# An antibody Fv against a chitobiose phosphotransferase IIA component

The binder covered a helical face of the N,N'-diacetylchitobiose-specific phosphotransferase enzyme IIA component from Gammaproteobacteria. This surface mixed aliphatic side chains and glycines with aromatic rings and charged groups.

Target sequence: MELEEQVMGIIINAGQSRSLCYEALSCAKEGDFDAADAKMKEATHFSREAHLVQTQLIEADEGEGKTKMTLVRFTPRTI

Starting Fv: VH: EVKLQESGPSLVKPSQTLSLTCSVTGDFFADVNWSWIRQFPGNRLEYMGFVLDTGETKYNPSLKSRISITRDTSKNQYYLDLNSVTTEDTAVYYCANLLMDYWGQGTTVTVSS VL: DIELTQSPATLSVTPGNSVSISCRASQSILSSSEYEYLFWYQQKSHESPRLLIKYVKTLESGIPSRFSGSGSGTDFTLSINSVETEDLAVYFCQQFKHYHLTFGGGTKLEIK

Folding the sequences together gives this model.
């Protein structure tokens, strides 16, 4: 249960960070740079949340065995 | 600007499968996580589930045996299939992004003989 | 699942007055991050819901400043200062803790 939630957490937070980056780009294309900056700050938050969960999984994996393929699949993507 | 549009039948018979499509157009439409939500008569909203850009899904436990959410990124389309419908599945169906700051217009589906 | 209970179910107000809508969670939605994933939506008749407030108190772009949010843990409030006739709508809270999304039952705001 905790592993499945942690894995889902990485996917959701990384995906949300990516979506917010796209929203920020859309705002910038329309000339709304304040909205773009706000969206990028929000994206940074989700990227940090994904990294935090990933770090927790790496620490747990070192103590209990391998979940390495799962971590590789869910590493956050950035623009 | 991003636009979402639901499409599908407005009338479905009991025991059949309800199939809906969400079409996404606008400035960005790739690598976005999508949700389905429905609204019953009387205004109650129910979150149905999501599909991530990776293809992973998570469903409302009350629906998990009947629901399937899939995507076709080449068409920017996302699909809802709800099996074995009853009159209690009569609702307005919405697609939205994961945090629901973009919503479609909604499509009314009536389940009736 | 985290259940959200909104109160009141219906609220009548004279324009210019202020109102508050309560959303109570069955479990704390406070996380270790600085963000609590509690959101407020407005739905006018024959329209899709519209995001008003994200993360308890952050006003969405384009939303009038008379709307505000507050609270933490299990108790959250949407406030509308100096209600206008265009605020006639149903208001929903929504939470996103542990990737289980649930909505409150809604509060209908009526204008006297």
């Amino acid at each position: 249960m905790e592993l499945e939630e942690q894995v889902m957490g990485i996917i959701i937070n990384a995906g949300q960070s990516r979506s917010l980056c796209y929203e920020a780009l859309s705002c910038a294309k329309e000339g709304d740079f304040d909205a773009a900056d706000a969206k990028m700050k929000e994206a940074t938050h989700f990227s940090r949340e994904a990294h935090l969960v990933q770090t927790q999984l790496i620490e747990a994996d070192e103590g209990e065995g391998k979940t390495k393929m799962t971590l590789v699949r869910f590493t956050p993507r950035t623009i | 600007e991003v636009k979402l549009q639901e499409s599908g039948p407005s009338l479905v018979k009991p025991s059949q499968t309800l199939s809906l499509t969400c079409s996404v157009t606008g400035d960005f439409f790739a690598d976005v996580n999508w949700s389905w939500i429905r609204q019953f008569p009387g205004n109650r909203l129910e979150y149905m589930g999501f599909v991530l850009d990776t293809g992973e899904t998570k469903y409302n436990p009350s629906l998990k045996s009947r629901i399937s959410i899939t995507r076709d990124t080449s068409k920017n389309q996302y699909y809802l299939d709800l099996n074995s419908v009853t009159t209690e599945d009569t609702a307005v169906y919405y697609c939205a992004n994961l945090l629901m700051d973009y919503w479609g217009q909604g499509t009314t589906v009536t389940v009736s003989s | 699942d985290i259940e959200l209970t909104q109160s009141p179910a219906t609220l009548s107000v004279t324009p210019g007055n202020s109102v508050s809508i309560s959303c109570r969670a069955s479990q704390s939605i406070l996380s270790s991050s600085e963000y609590e994933y509690l959101f407020w939506y407005q739905q006018k008749s024959h329209e899709s819901p519209r995001l008003l407030i994200k993360y308890v108190k952050t006003l969405e772009s384009g939303i009038p400043s008379r709307f505000s949010g507050s609270g933490s843990g299990t108790d959250f409030t949407l406030s509308i200062n100096s209600v206008e006739t265009e605020d006639l709508a149903v208001y929903f809270c929504q939470q996103f803790k542990h990737y289980h999304l649930t909505f409150g039952g809604g509060t209908k705001l009526e204008i006297k």

All structures and binding changes here were predicted by computation, and none was observed experimentally. Numbering runs sequentially along each chain. Binder residues are labelled heavy or light, and all others belong to the target.

## Round 1

The first edits were heavy D31->V, N33->Q and T54->K. Heavy D31 had grazed R18 and Y22, heavy N33 had brushed I12, G15 and Q16, and heavy T54 had rested on I11.

According to the prediction, the variant bound better than the starting design, and it became the running best. Heavy Q33 settled against G15, perhaps because glycine left room for its longer side chain. Heavy V31 and K54 made only glancing contacts. Nearby, heavy F29 met Y22 and heavy A30 gained a backbone hydrogen bond to S19.

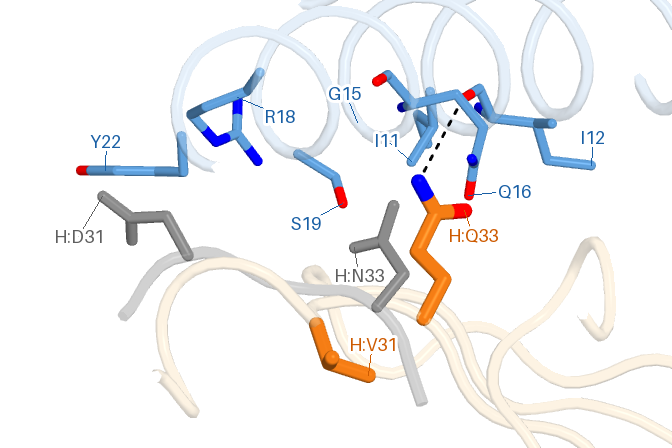
Heavy N33->Q and D31->V beside G15, S19 and Y22, with old side chains gray, new ones orange and target residues blue. Throughout, dashed lines are the polar contacts of just the one model drawn; a bond that most other predictions lack is treated as absent in the text.

## Round 2

Heavy Q33->D came with light Y37->K and Y99->S. Heavy Q33 had covered G15, light Y37 had hydrogen-bonded to H45 and leaned on F46, and light Y99 had spanned E5, G9 and I12.

All told, the variant was predicted to bind more weakly. Light K37 kept F46 and bonded to N13 and Q16 instead of H45, but heavy D33 and light S99 scarcely reached the target. The shorter side chains probably left the helix less well covered.

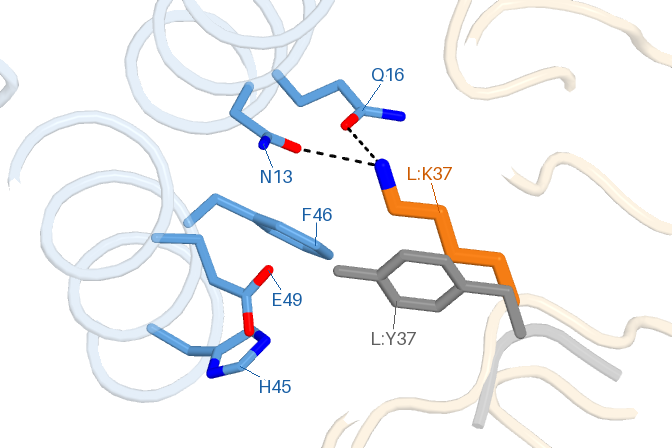
Light Y37->K among N13, Q16, H45 and F46.

## Round 3

Next came heavy V32->T, heavy Y102->K and light Y35->S. The old residues had lain against G15, E23 and H45, respectively, with heavy Y102 also donating a hydrogen bond.

The predicted effect was weaker binding. Heavy K102 formed a salt bridge with E23 and light S35 a hydrogen bond to E49, while heavy T32 left G15. These exposed polar links apparently did not repay the lost packing.

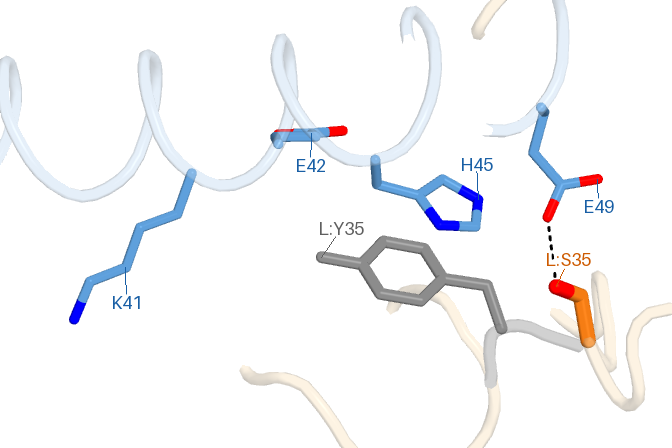
Light Y35->S near H45 and E49.

## Round 4

Light S32->A was paired with light K54->T. The serine had skimmed the target's L52, and the framework lysine had formed a salt bridge with E42 despite lying near the positive K39.

The pair's computed effect on binding: a probable large impairment. Light A32 remained marginal, and light T54 had no lasting contact. Losing the E42 bridge was a plausible cause, though it was not tested alone.

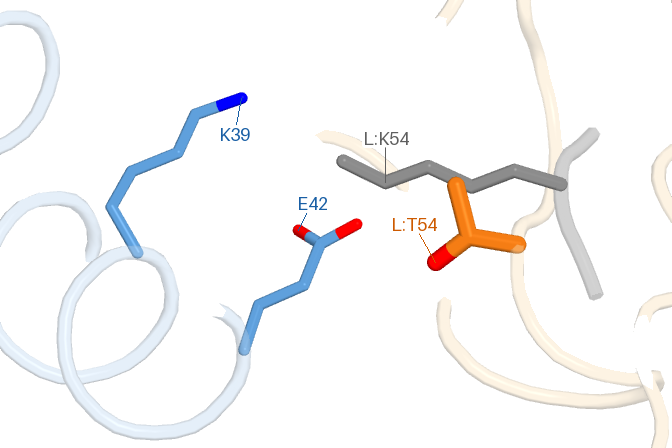
Light K54->T beside K39 and E42.

## Round 5

This round combined heavy L99->N with light Y35->D and F96->L. Heavy L99 had sat against Q16 and F46, light Y35 against H45, and light F96 loosely by I12.

Predicted binding strength was far lower than for the running best. Heavy N99 lost F46, light L96 lost contact, and light D35 put a negative charge near E49. Reduced nonpolar contact and repulsion may both have contributed.

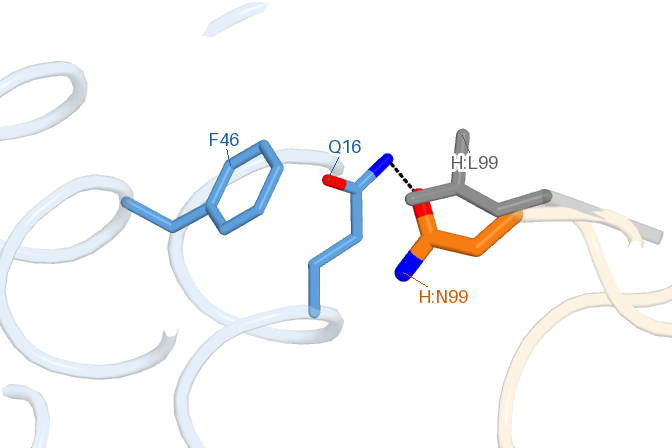
Heavy L99->N with Q16 and F46.

## Round 6

The edits were heavy D53->S, heavy Y102->E and light Y99->F. Heavy D53 had paired with R18, heavy Y102 had bonded to E23, and light Y99 had covered E5, G9 and I12.

The variant's modelled grip was far looser than before. Its position on the target was too uncertain to assign contacts. Removing a salt bridge and bringing an acid toward E23 could both have hurt, but this was conjecture.

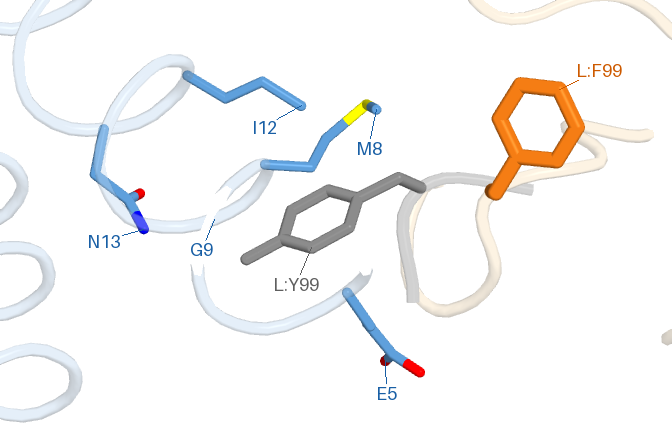
Light Y99->F near E5, G9 and I12, with the variant laid onto the earlier design's pose.

## Round 7

Heavy K54->T accompanied light Y37->F and Y99->F. The lysine had brushed I11 and F74, light Y37 had engaged H45 and F46, and light Y99 had touched E5, G9 and I12.

According to the prediction, this variant bound worse than the running best. Heavy T54 only skimmed I11. Both new rings still packed, but light F37 could not hydrogen-bond to H45 and light F99 missed E5, suggesting that one or both hydroxyls mattered.

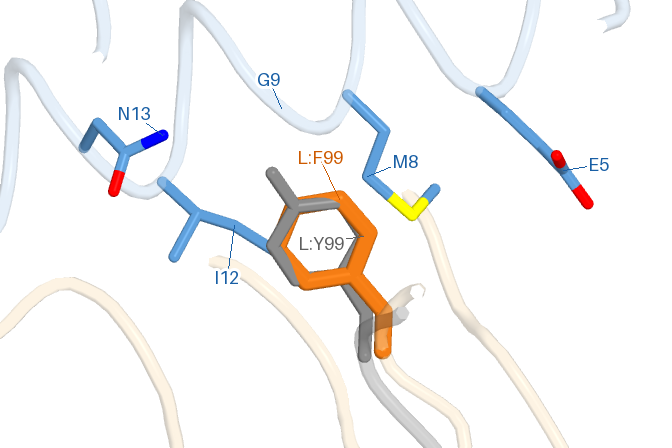
Light Y99->F with E5, G9 and I12.

## Round 8

Here heavy V32->N joined light Y99->F. The valine had rested on G15, and the tyrosine on E5, G9 and I12.

Taken together, the edits were expected to weaken binding. Heavy N32 left G15, as threonine had, and light F99 again missed E5. Heavy E56 and L98 also lost I11 and I12, so the nonpolar patch may have fitted less closely.

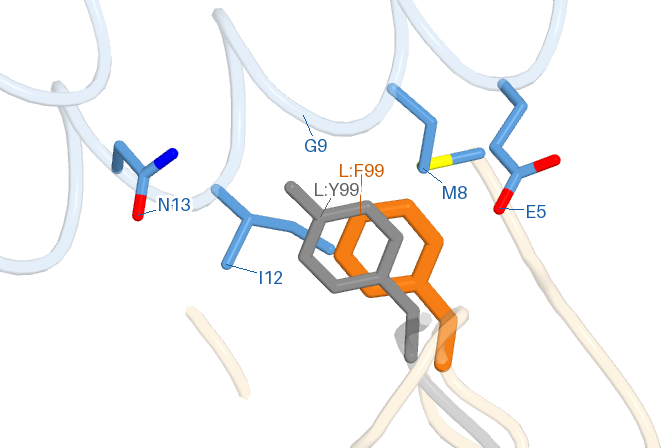
Light Y99->F against the stretch from E5 to N13.

## Round 9

Heavy A30->L was tried with light Y35->L and K54->R. The alanine's backbone had bonded to S19, the tyrosine had lain on H45, and the lysine had paired with E42.

The modelled effect was much weaker binding. Yet all those contacts survived, and heavy L30 added Y22 and E23. Elsewhere, light Y37 lost its H45 hydrogen bond and light Y55 its packing against E42. Disturbed neighbours may have contributed, but the contacts explained the size of the drop poorly.

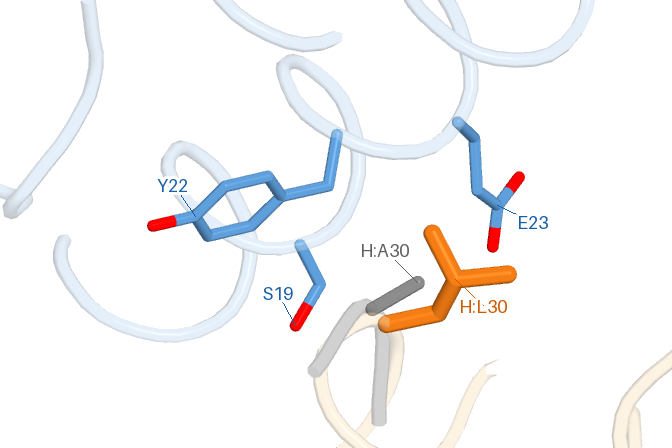
Heavy A30->L beside S19, Y22 and E23.

## Round 10

Two tryptophans entered through heavy L52->W and D101->W. The leucine had nestled among M8, I11 and I12, while the aspartate had sat near the like-charged E23.

Their predicted effect on binding: a probable impairment. Heavy W101 removed the repulsion and reached Q16, but heavy W52 retained only I11. Its broad, rigid ring may have suited that aliphatic cluster less well than leucine.

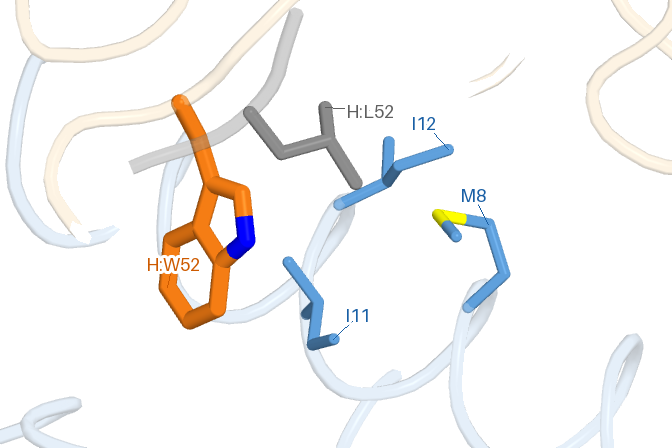
Heavy L52->W with M8, I11 and I12.

## Round 11

The edits were heavy A30->T, V31->D and Q33->F. Heavy A30 had bonded to S19, heavy V31 had grazed it, and heavy Q33 had covered G15.

Binding strength seemed lower in the model than for the running best. Heavy F33 spread across I11, I12, G15 and Q16, but heavy T30 lost the backbone bond and heavy D31 had no stable contact. Those losses may have outweighed the ring's added coverage.

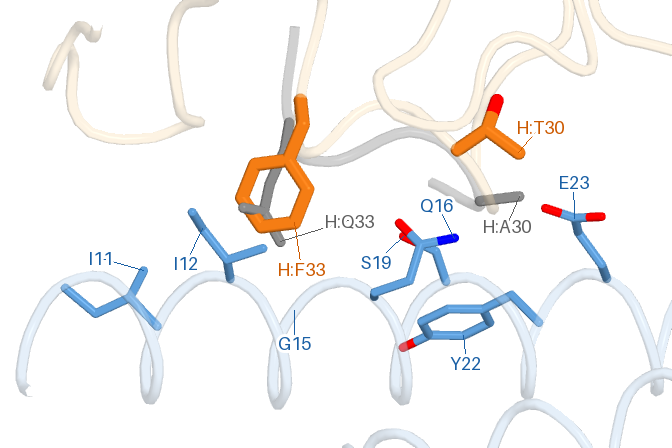
Heavy Q33->F and A30->T near I11, I12, G15, Q16 and S19.

## Round 12

Heavy V32->A and L98->M came with light Y55->R. The valine had touched G15 and the leucine I12, while the tyrosine had hydrogen-bonded to E42 and lain against it and F46.

The predicted grip was much looser than before. The binder shifted: heavy A32 left G15, heavy M98 moved to Q16, and light R55 paired with E42 but traded F46 for H45. Several nonpolar anchors had gone, which probably cost more than the salt bridge returned.

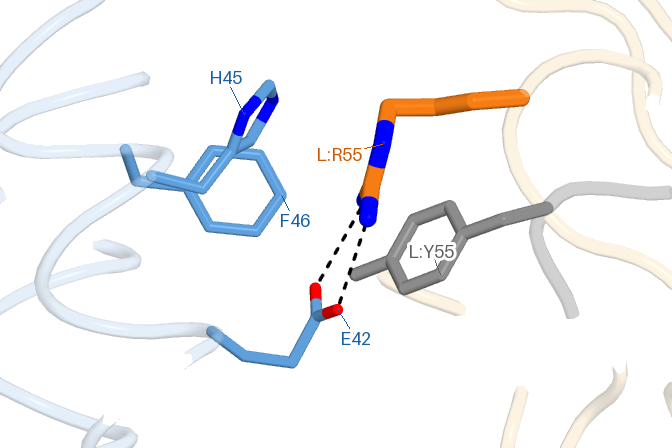
Light Y55->R among E42, H45 and F46.

## Round 13

This round made light L30->E and H100->F. Neither old residue had touched the target consistently.

According to the prediction, the variant bound better, and both edits were carried into the new running best. Neither new residue made lasting contact, although heavy E56 now reached M8. The contacts offered no clear explanation, and an indirect effect on loop shape was only a possibility.

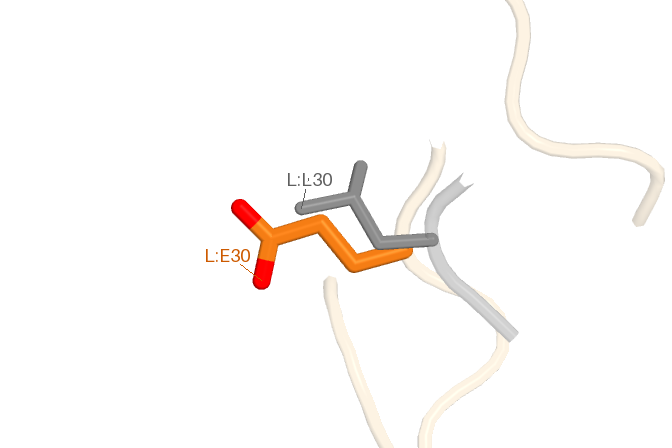
Light L30->E, with no target residue close enough to draw.

## Round 14

Heavy D101->E was combined with light Y37->L and F96->L. The aspartate had lain near E23, the tyrosine had engaged H45 and F46, and the phenylalanine now rested on I12.

Overall, the variant was computed to bind more weakly. Heavy E101 preserved the repulsion, and both leucines lost contact, probably lacking the reach of the rings they replaced.

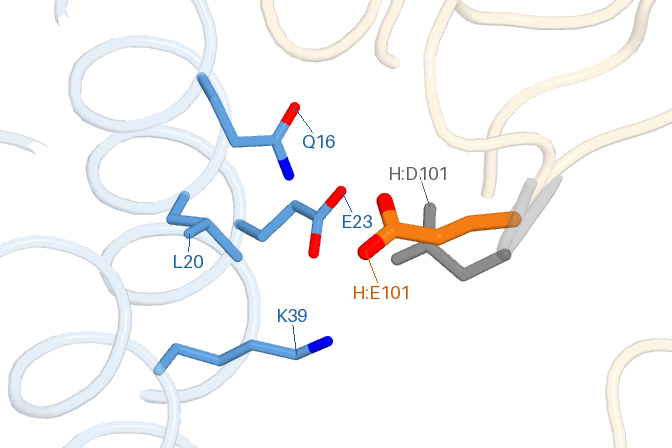
Heavy D101->E near Q16, L20, E23 and K39.

## Round 15

The edits were heavy Y102->W and light Y35->N. These tyrosines had lain against E23 and H45, respectively.

The expected result was weaker binding. Both contacts persisted, and light N35 even added a hydrogen bond to H45. However, heavy Q33 lost a bond to the I11 backbone and heavy E56 left M8. The contacts did not settle the cause, though asparagine offered less surface than a ring.

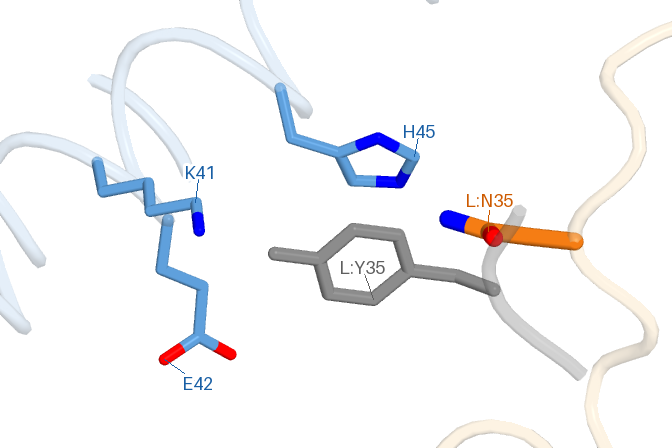
Light Y35->N beside K41, E42 and H45.

## Round 16

Heavy D101->S came with light Y35->W and K97->R. The aspartate had faced E23, the tyrosine had rested on H45, and the lysine had made no regular contact.

Their computed effect on binding: a probable improvement, and all three entered the running best. Heavy S101 and light R97 stayed clear of the target, while light W35 covered both E42 and H45. Light E34 gained a salt bridge with R48, and light S33 a hydrogen bond to E49, though that bond had also appeared in variants predicted to bind worse. Broader packing and relief of repulsion plausibly both helped.

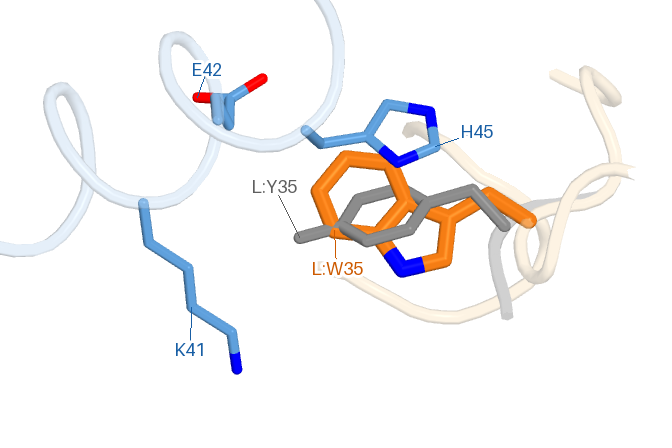
Light Y35->W with K41, E42 and H45.

## Round 17

Light S33->E was paired with light F96->Y. The serine had bonded to E49, and the phenylalanine had sat against I12.

Modelled binding strength was lower than for the running best. Light E33 lost contact, light Y96 only grazed I12, and heavy L98 left I12 too. An acid probably suited E49 poorly, and the added hydroxyl may have disturbed the nonpolar packing.

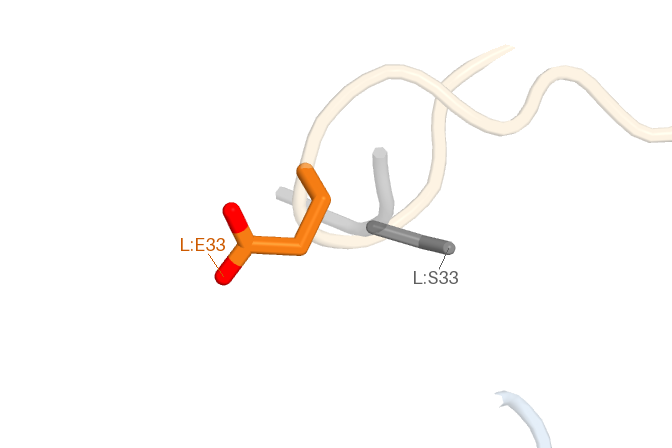
Light S33->E, with the old binder laid onto the new pose and no target residue close enough to draw.

## Round 18

Heavy Q33->D joined light W35->Y and H98->T. The glutamine had covered G15 and bonded to the I12 backbone, the tryptophan had spanned E42 and H45, and the histidine had bonded to E5.

The variant's expected grip was far looser than before. Heavy D33 made only faint contacts, light Y35 kept just H45, and light T98 lost E5. The light S33 bond to E49 vanished too. These smaller side chains probably lacked the necessary reach.

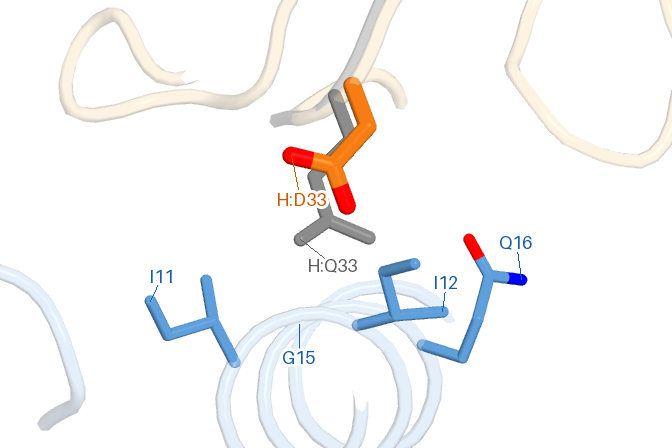
Heavy Q33->D near I11, I12, G15 and Q16.

## The overall best design

The round 16 design was the best, carrying the edits from rounds 1, 13 and 16. It was predicted to bind far better than the start, with a confidently modelled interface.

Final Fv: VH: EVKLQESGPSLVKPSQTLSLTCSVTGDFFAVVQWSWIRQFPGNRLEYMGFVLDKGETKYNPSLKSRISITRDTSKNQYYLDLNSVTTEDTAVYYCANLLMSYWGQGTTVTVSS VL: DIELTQSPATLSVTPGNSVSISCRASQSIESSSEWEYLFWYQQKSHESPRLLIKYVKTLESGIPSRFSGSGSGTDFTLSINSVETEDLAVYFCQQFRHYFLTFGGGTKLEIK

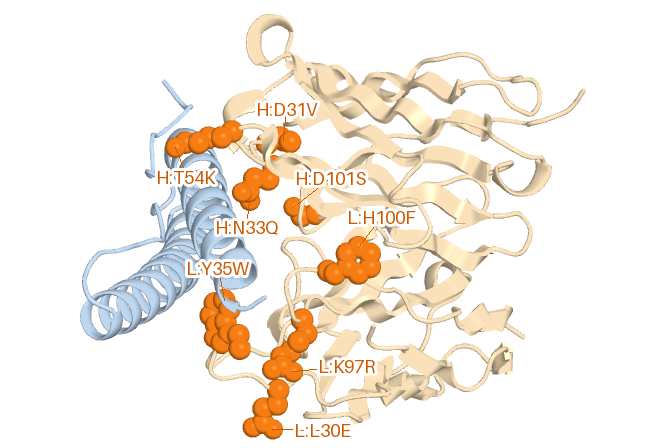
The final complex, with the target pale blue, the binder pale orange and side chains that differ from the start as orange spheres.

## What this target wants

Because edits always came in groups, individual preferences remained inferences. The predictions favored close nonpolar cover of M8, I11 and I12 by heavy F50, L52 and L98 and light F96 and Y99. Over G15, they favored valine at heavy 32 and glutamine at heavy 33, whose amide could reach the target backbone. Further along, heavy A30 bonded to S19, heavy F29 met Y22, and heavy Y102 engaged E23.

Around E42, H45 and F46, the predictions favored aromatic side chains: tryptophan at light 35 and hydrogen-bonding tyrosines at light 37 and 55, supported by heavy L99. Complementary polar partners completed the interface, with heavy D53 at R18, light K54 at E42, light E34 at R48, light S33 at E49 and light H98 at E5.

The predictions disfavored acids facing E23 or E49, aspartate at heavy 33, and trading well-seated rings for smaller side chains or exposed salt bridges. Extra bulk was favored only selectively: tryptophan broadened contact at light 35 but narrowed it at heavy 52.